Scientist: The surface to be covered is a patch of beta strands, with adjoining loops and a helix, on translation initiation factor IF-3 from the Parcubacteria group. The binder is a nanobody.

The target sequence is: MIKKPLFNNQIRAPRVRVIDEAGKQLGIISIQEALQTAKERNLDLIQVTERVEPPVCKLMDYGKYLYSEQKRARKEAKQQKSGQLKQIRISFVISAHDLETKAIQAGKFLKKGDKVKIEMRLRGREKSFGQLAREKMNKFLEILRNSVAIKIEREIKREPRGLTMIISKE

The starting nanobody is: ELQLVESGGGLVQAGGSLTVSCAASGFTVDNYFDHWSRQAPGKERELVATIDKGGMTIYADTVKGRFTISRDNAKNTLYLQMNSLKPEDTAMYYCARQDLSIGFRNYWGQGTQVTVSG

Modelled complex:
Amino acid sequence: MIKKPLFNNQIRAPRVRVIDEAGKQLGIISIQEALQTAKERNLDLIQVTERVEPPVCKLMDYGKYLYSEQKRARKEAKQQKSGQLKQIRISFVISAHDLETKAIQAGKFLKKGDKVKIEMRLRGREKSFGQLAREKMNKFLEILRNSVAIKIEREIKREPRGLTMIISKE
Amino acid sequence: ELQLVESGGGLVQAGGSLTVSCAASGFTVDNYFDHWSRQAPGKERELVATIDKGGMTIYADTVKGRFTISRDNAKNTLYLQMNSLKPEDTAMYYCARQDLSIGFRNYWGQGTQVTVSG
């Protein structure tokens, strides 16, 4: 995920550009002087650039860096999970009550940041009622729009099993 | 997502001048510094000019007196004015914003080629 920076004795360059804890440039100095400055301020010298000569280093407590990175990595992992694609299946003969229940469920997914694939399976003679199936899909979207703003990611598409579409929160 | 896009590179004769720019878009970061770096074939990327958040500038000895880094915060654009260009200034020039906060994230542009003939 996030690459650990070189710090203190791991830094290989003989001269470095140093940025203090407040973000002010201290200049280009030897690694020995930079390490001594970090020690005097009770901080660590952390390399913040890669493959740049001279490398840029910042004075900072390395423990604070690691703690903050763990927290950010956990937050990013949670956000990645909420960006998943969820599937809601509705039948051609779905009741008005069950349609509303499915819309509530889809709304929960959308509010969490997920995309939703809506599938209406068409069986047997139901396959000959494509226009009515589209109308039911649109009715589902109308119910859903009462609770959340929707972006259509993929329009209603006829597939062998029925109709599908993909939506997300606007 | 922070994006950096360089422009203004090209072919110029020795002794000439050229300004390259770097448009930043997306989010802002609170604690950072900006820089231009360059890389000639077969060489390491060289830090050419830096400007910290407070506006303090520092230059590599190889360009001091000839190059000027500046930033227009209203346009969110970083500039490098290059004067008295020499063939050894030929390189791919990259702008970068270094987030000095959590993670020390490096945001690099794609680079713009500067070629000095002569």

Colleague: Every structure and binding outcome here comes from prediction, not measurement. Numbering runs sequentially along each chain and follows no antibody scheme. Each mutant is compared with the template, meaning the best design so far.

Scientist: Does phenylalanine in place of Gln98, in the binder's CDR3, reduce binding?

Colleague: The starting design has no reliable pose, so its contacts are unknown. Predicted binding holds. Phe98 rests against target Val48, but that brings no clear advantage, and the template keeps glutamine.

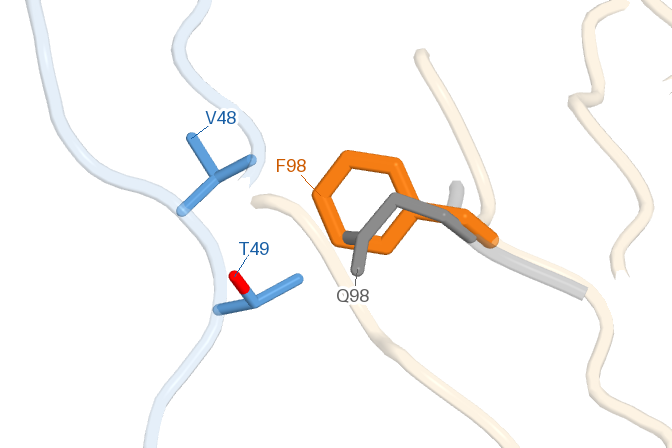
Phenylalanine in place of Gln98 near target Val48 and Thr49, with the old side chain gray, the new one orange and target residues blue. Only one of the repeated predictions is pictured each time, with dashes for its possible hydrogen bonds; the discussion ignores those that don't recur across predictions.

Scientist: With leucine in place of Asp52, in CDR2, does the nanobody bind less or more avidly?

Colleague: Less avidly, by prediction. Neither version docks convincingly, so contacts cannot explain the difference. Asp52 stays.

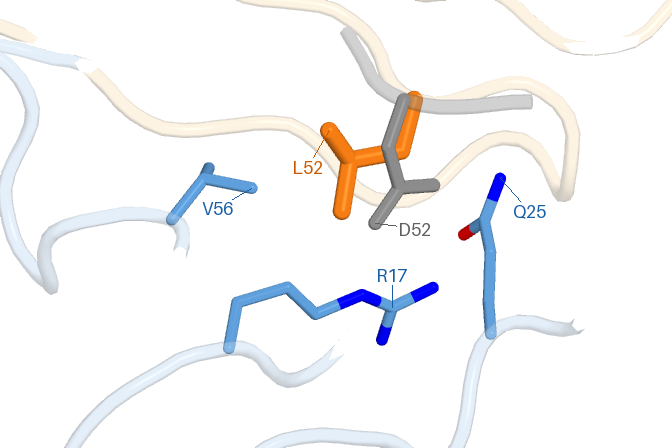
Leucine in place of Asp52 near target Arg17, Gln25 and Val56, with the old binder laid onto the new pose.

Scientist: Is histidine in place of Ile58, also in CDR2, likely to hurt the interaction?

Colleague: Yes, it is predicted to hurt. This mutant also lacks a dependable pose, which leaves the cause open. The template is unchanged.

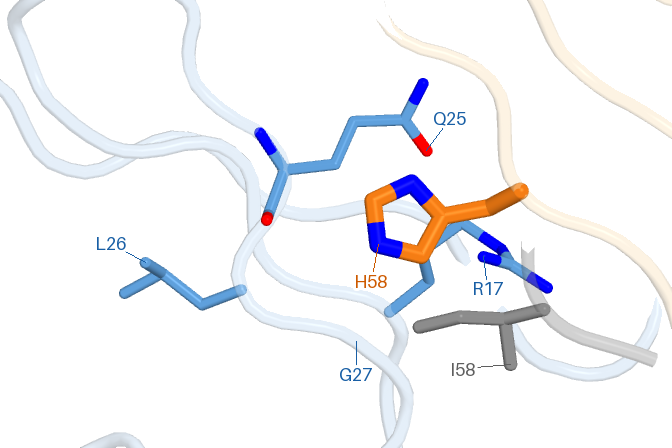
Histidine in place of Ile58, with target Arg17, Gln25, Leu26 and Gly27.

Scientist: Does serine in place of Ile102, in CDR3, reduce binding?

Colleague: Yes, it reduces predicted binding, so Ile102 stays. Serine offers less nonpolar surface to bury, but without a trustworthy pose for either design, that explanation is a guess.

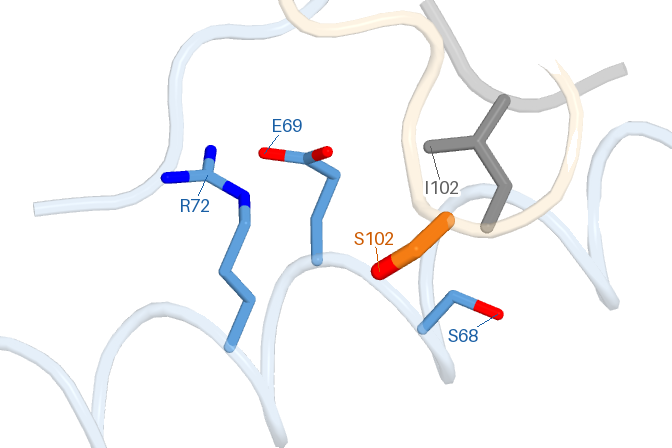
Serine in place of Ile102, with target Ser68, Glu69 and Arg72.

Scientist: Does the mutant with leucine in place of Asn106, in CDR3, bind less or more avidly than the template?

Colleague: More avidly, in the prediction. The binder now takes a defined pose, with Leu106 against target Thr49. Leucine probably suits this loop because it can cover threonine's methyl group without burying a polar amide. This mutant becomes the template.

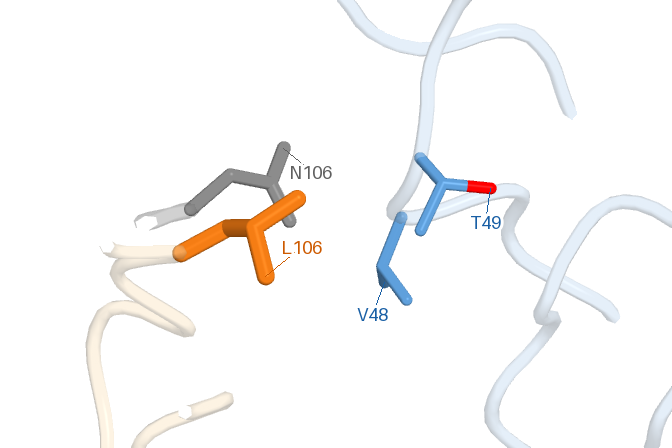
Leucine in place of Asn106, with target Val48 and Thr49.

Scientist: In this template, binder Asp52 lies against target Gln25 and hydrogen-bonds to its backbone. Is tyrosine in place of Asp52 likely to hurt?

Colleague: Yes, the predicted loss is large, and the pose becomes uncertain. A bulky ring probably cannot fit where the short aspartate reaches the target's main chain.

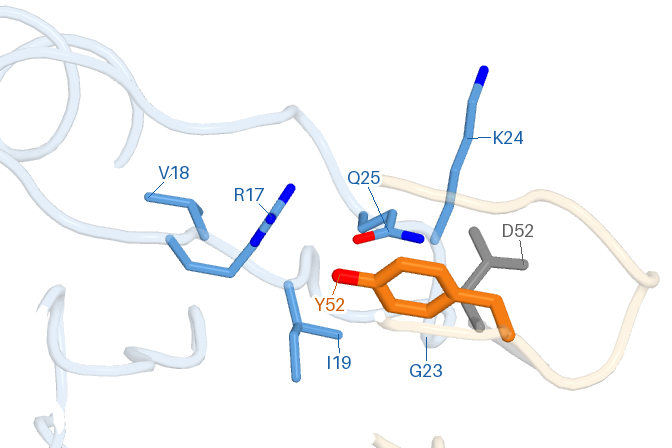
Tyrosine in place of Asp52, overlaid on the template's pose, with target residues including Ile19, Gly23, Lys24 and Gln25.

Scientist: Does asparagine in place of Asp52, at that same backbone contact, reduce binding?

Colleague: Yes, computed binding falls sharply, and no reliable pose remains. Asparagine is nearly the same size, so bulk alone cannot be the issue. The site seems to need the carboxylate, a stronger hydrogen-bond acceptor whose charge may also suit nearby target Lys24.

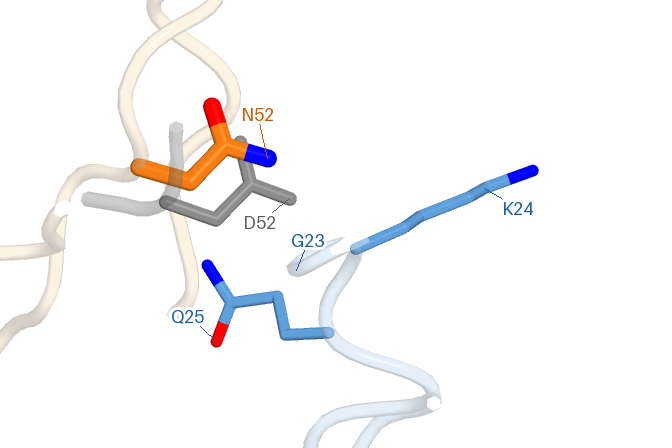
Asparagine in place of Asp52, overlaid on the template's pose, with target Gly23, Lys24 and Gln25.

Scientist: What about leucine in place of Asp52 now that the binder carries Leu106? Is binding less or more avid?

Colleague: Far less avid, by prediction, with no settled pose. Leucine branches much as aspartate does, but its side chain cannot accept a hydrogen bond, which again points to the carboxylate. The template keeps Asp52.

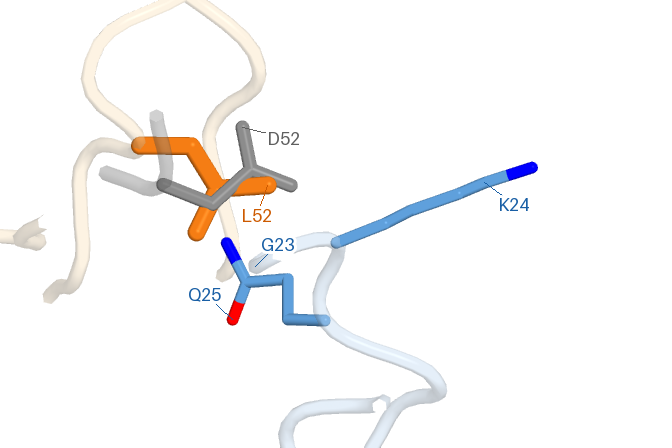
Leucine in place of Asp52, overlaid on the template's pose, with target Gly23, Lys24 and Gln25.

Scientist: Phe33, in the binder's CDR1, sits against target Arg17, Ile19, Gln25 and Val56. Is lysine in place of Phe33 likely to hurt?

Colleague: Yes, it is expected to hurt badly, and the binder can no longer be placed with confidence. The ring covers a largely nonpolar patch on the strands. Lysine probably covers it poorly while bringing a positive charge close to target Arg17.

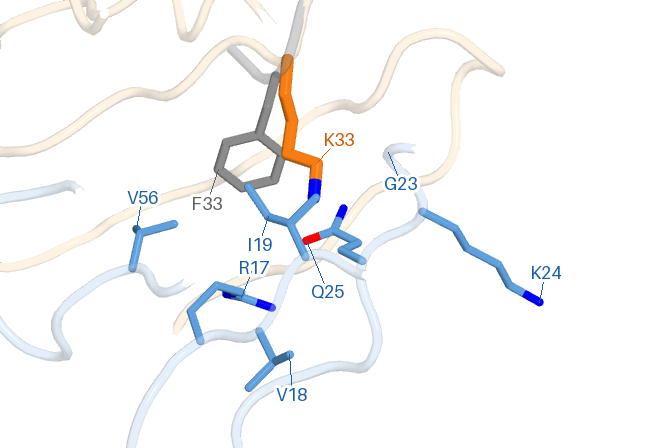
Lysine in place of Phe33, overlaid on the template's pose, with target residues including Arg17, Ile19, Gln25 and Val56.

Scientist: Does proline in place of Phe33, over the same patch, reduce binding?

Colleague: Yes, modelled binding drops greatly, again without a credible pose. Proline is nonpolar, but it is probably too short to span the patch and may distort the CDR1 backbone. Phe33 stays.

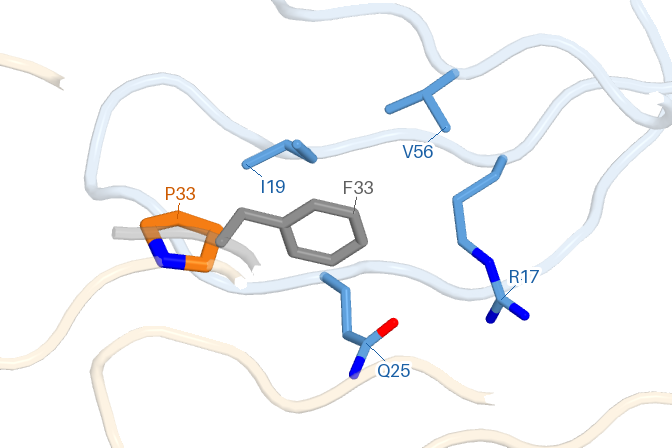
Proline in place of Phe33, overlaid on the template's pose, with target Arg17, Ile19, Gln25 and Val56.

Scientist: Binder Ile58 touches target Arg17 and Gln25. With glutamate in place of Ile58, does the mutant bind less or more avidly?

Colleague: More avidly, as modelled. Glu58 keeps both contacts and adds a salt bridge to Arg17, the likely source of the gain. Elsewhere, binder Lys53, Leu100 and Phe104 pick up target Gly23, Lys58 and Val48 respectively, while binder Leu47 leaves Arg17. Glu58 joins Leu106 in the template.

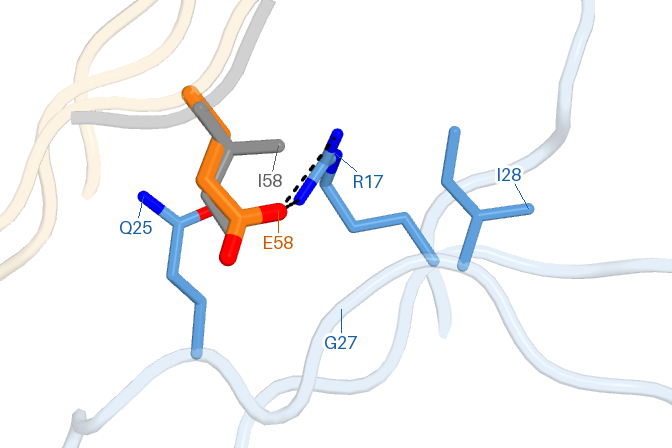
Glutamate in place of Ile58, with target Arg17, Gln25, Gly27 and Ile28.

Scientist: Binder Gln98 now rests on target Val48. Is threonine in place of Gln98 likely to hurt the interaction?

Colleague: No, it is actually predicted to help, although Thr98 only grazes Val48. Binder Arg105 gains a salt bridge to target Glu69, and binder Leu47 meets target Arg17 and Val56, while binder Phe104 loses target Met60. The benefit seems indirect, perhaps because a compact, beta-branched residue supports the base of CDR3. Thr98 is carried forward.

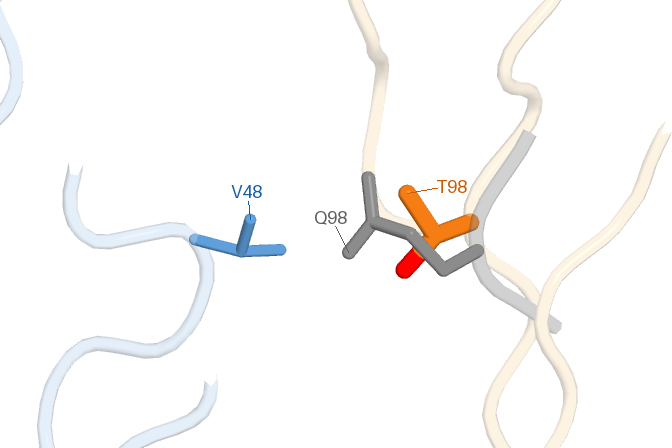
Threonine in place of Gln98, with target Val48.

Scientist: Thr50, in the binder's CDR2, contacts target Arg17 and hydrogen-bonds to target Gln25. Does valine in place of Thr50 reduce binding?

Colleague: Yes, predicted binding is much weaker, and the pose is no longer dependable. Valine keeps the shape but has a methyl where threonine has a hydroxyl, so the lost hydrogen bond is the likely cause. Thr50 stays.

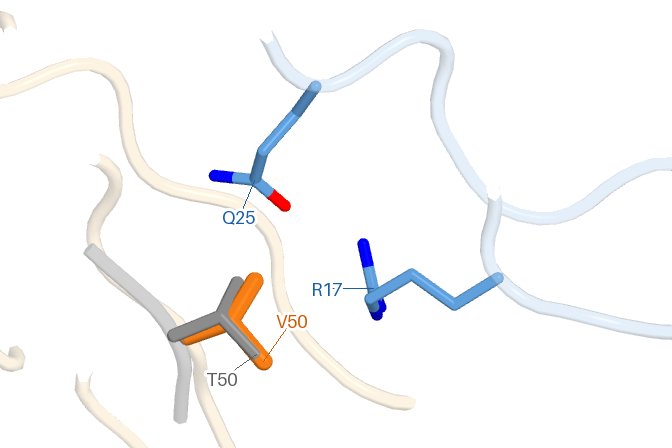
Valine in place of Thr50, with target Arg17 and Gln25.

Scientist: Phe104, in the binder's CDR3, nestles among target Ile46, Val48, Lys58 and Tyr65. With valine in place of Phe104, is binding less or more avid?

Colleague: About equally avid, by prediction. Valine gives up Ile46 but still reaches the others, suggesting that a smaller nonpolar side chain is enough. With no clear gain, the template keeps Phe104.

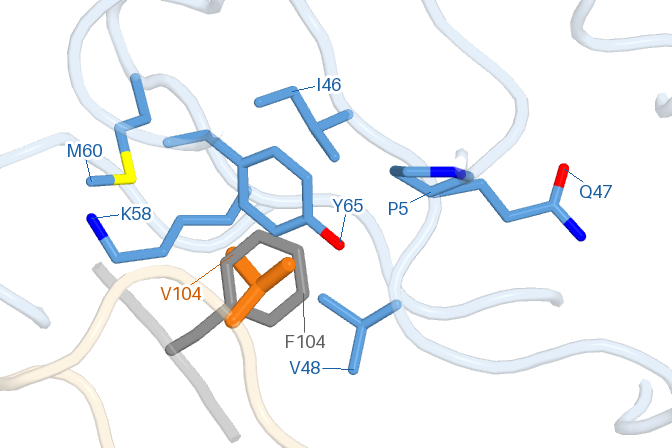
Valine in place of Phe104, with target residues including Ile46, Val48, Lys58, Met60 and Tyr65.

Scientist: Binder Glu58 touches target Gln25 and forms the salt bridge with Arg17. Is aspartate in place of Glu58 likely to hurt?

Colleague: No, the computed interaction stays about the same. The shorter acid loses Gln25 but keeps the bridge. Binder Ile102 also gains target Met60 and Lys64, and binder Phe104 regains Met60. Charge appears to matter more than length here, and Glu58 remains.

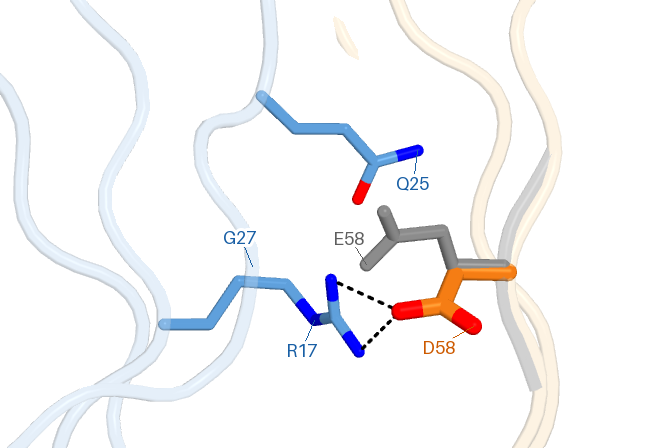
Aspartate in place of Glu58, with target Arg17, Gln25 and Gly27.

Scientist: Binder Thr98 makes only glancing contact with target Val48. Does serine in place of Thr98 reduce binding?

Colleague: Yes, it reduces modelled binding. Serine brushes Val48 just as lightly, but the bridge from binder Arg105 to target Glu69 disappears. That fits the idea that threonine's branch helps position CDR3, so Thr98 stays.

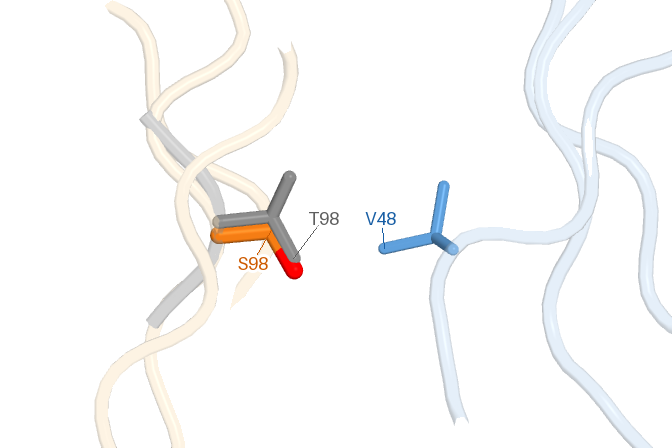
Serine in place of Thr98, with target Val48.

Scientist: With tyrosine in place of Phe104, among target Ile46, Val48, Lys58 and Tyr65, does the mutant bind less or more avidly?

Colleague: Far less avidly, in the prediction. Tyr104 loses Ile46 and keeps the rest, while binder Leu47 loses target Val56 and binder Arg105 loses its bridge to target Glu69. Valine gives up Ile46 without penalty, so the likelier problem is the added hydroxyl, which may be hard to bury and may shift the binder. Phe104 stays.

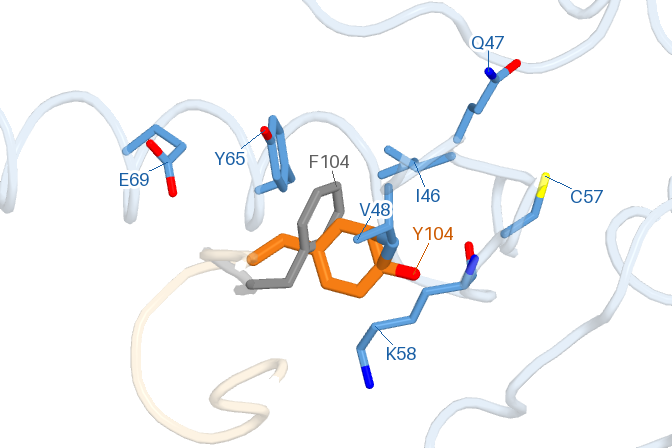
Tyrosine in place of Phe104, with target residues including Ile46, Val48, Lys58, Tyr65 and Glu69.

Scientist: Which design is best overall?

Colleague: The one with glutamate in place of Ile58, threonine in place of Gln98 and leucine in place of Asn106. It is predicted to bind far better than the start, with moderate confidence in the modelled interface.

Its sequence is: ELQLVESGGGLVQAGGSLTVSCAASGFTVDNYFDHWSRQAPGKERELVATIDKGGMTEYADTVKGRFTISRDNAKNTLYLQMNSLKPEDTAMYYCARTDLSIGFRLYWGQGTQVTVSG

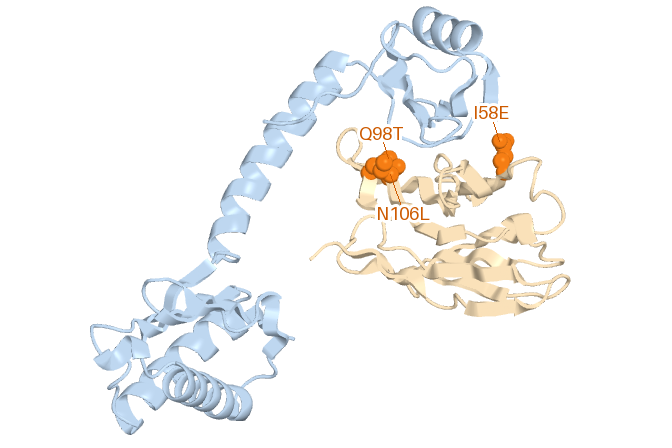
The whole complex, with the target pale blue, the binder pale orange and the side chains that differ from the start as orange spheres.

Scientist: What does this target want from a binder?

Colleague: Around target Arg17 and Gln25, the predictions favor closely matched chemistry. On the binder, that means phenylalanine at 33 to cover target Ile19 and Val56, threonine's hydroxyl at 50 and aspartate at 52 to hydrogen-bond with Gln25, and an acid of either length at 58 to pair with Arg17.

In CDR3, they favor nonpolar side chains near target Val48 and Thr49, with phenylalanine or valine at 104 and leucine at 106. Isoleucine is preferred to serine at 102, where it lies against target Ser68 and Arg72. Threonine at 98 seems to help binder Arg105 reach target Glu69 on the helix, where that arginine also pairs with Glu76. Binder framework residues Arg45, Leu47 and Trp108 cover the target loop around Val52, though no mutant tests them.

The predictions argue against giving up the carboxylate at binder position 52, putting lysine or proline at 33, removing the hydroxyl at 50 or adding one at 104. On this surface, even a replacement of nearly the same shape can cost much of the predicted binding when it changes a polar group.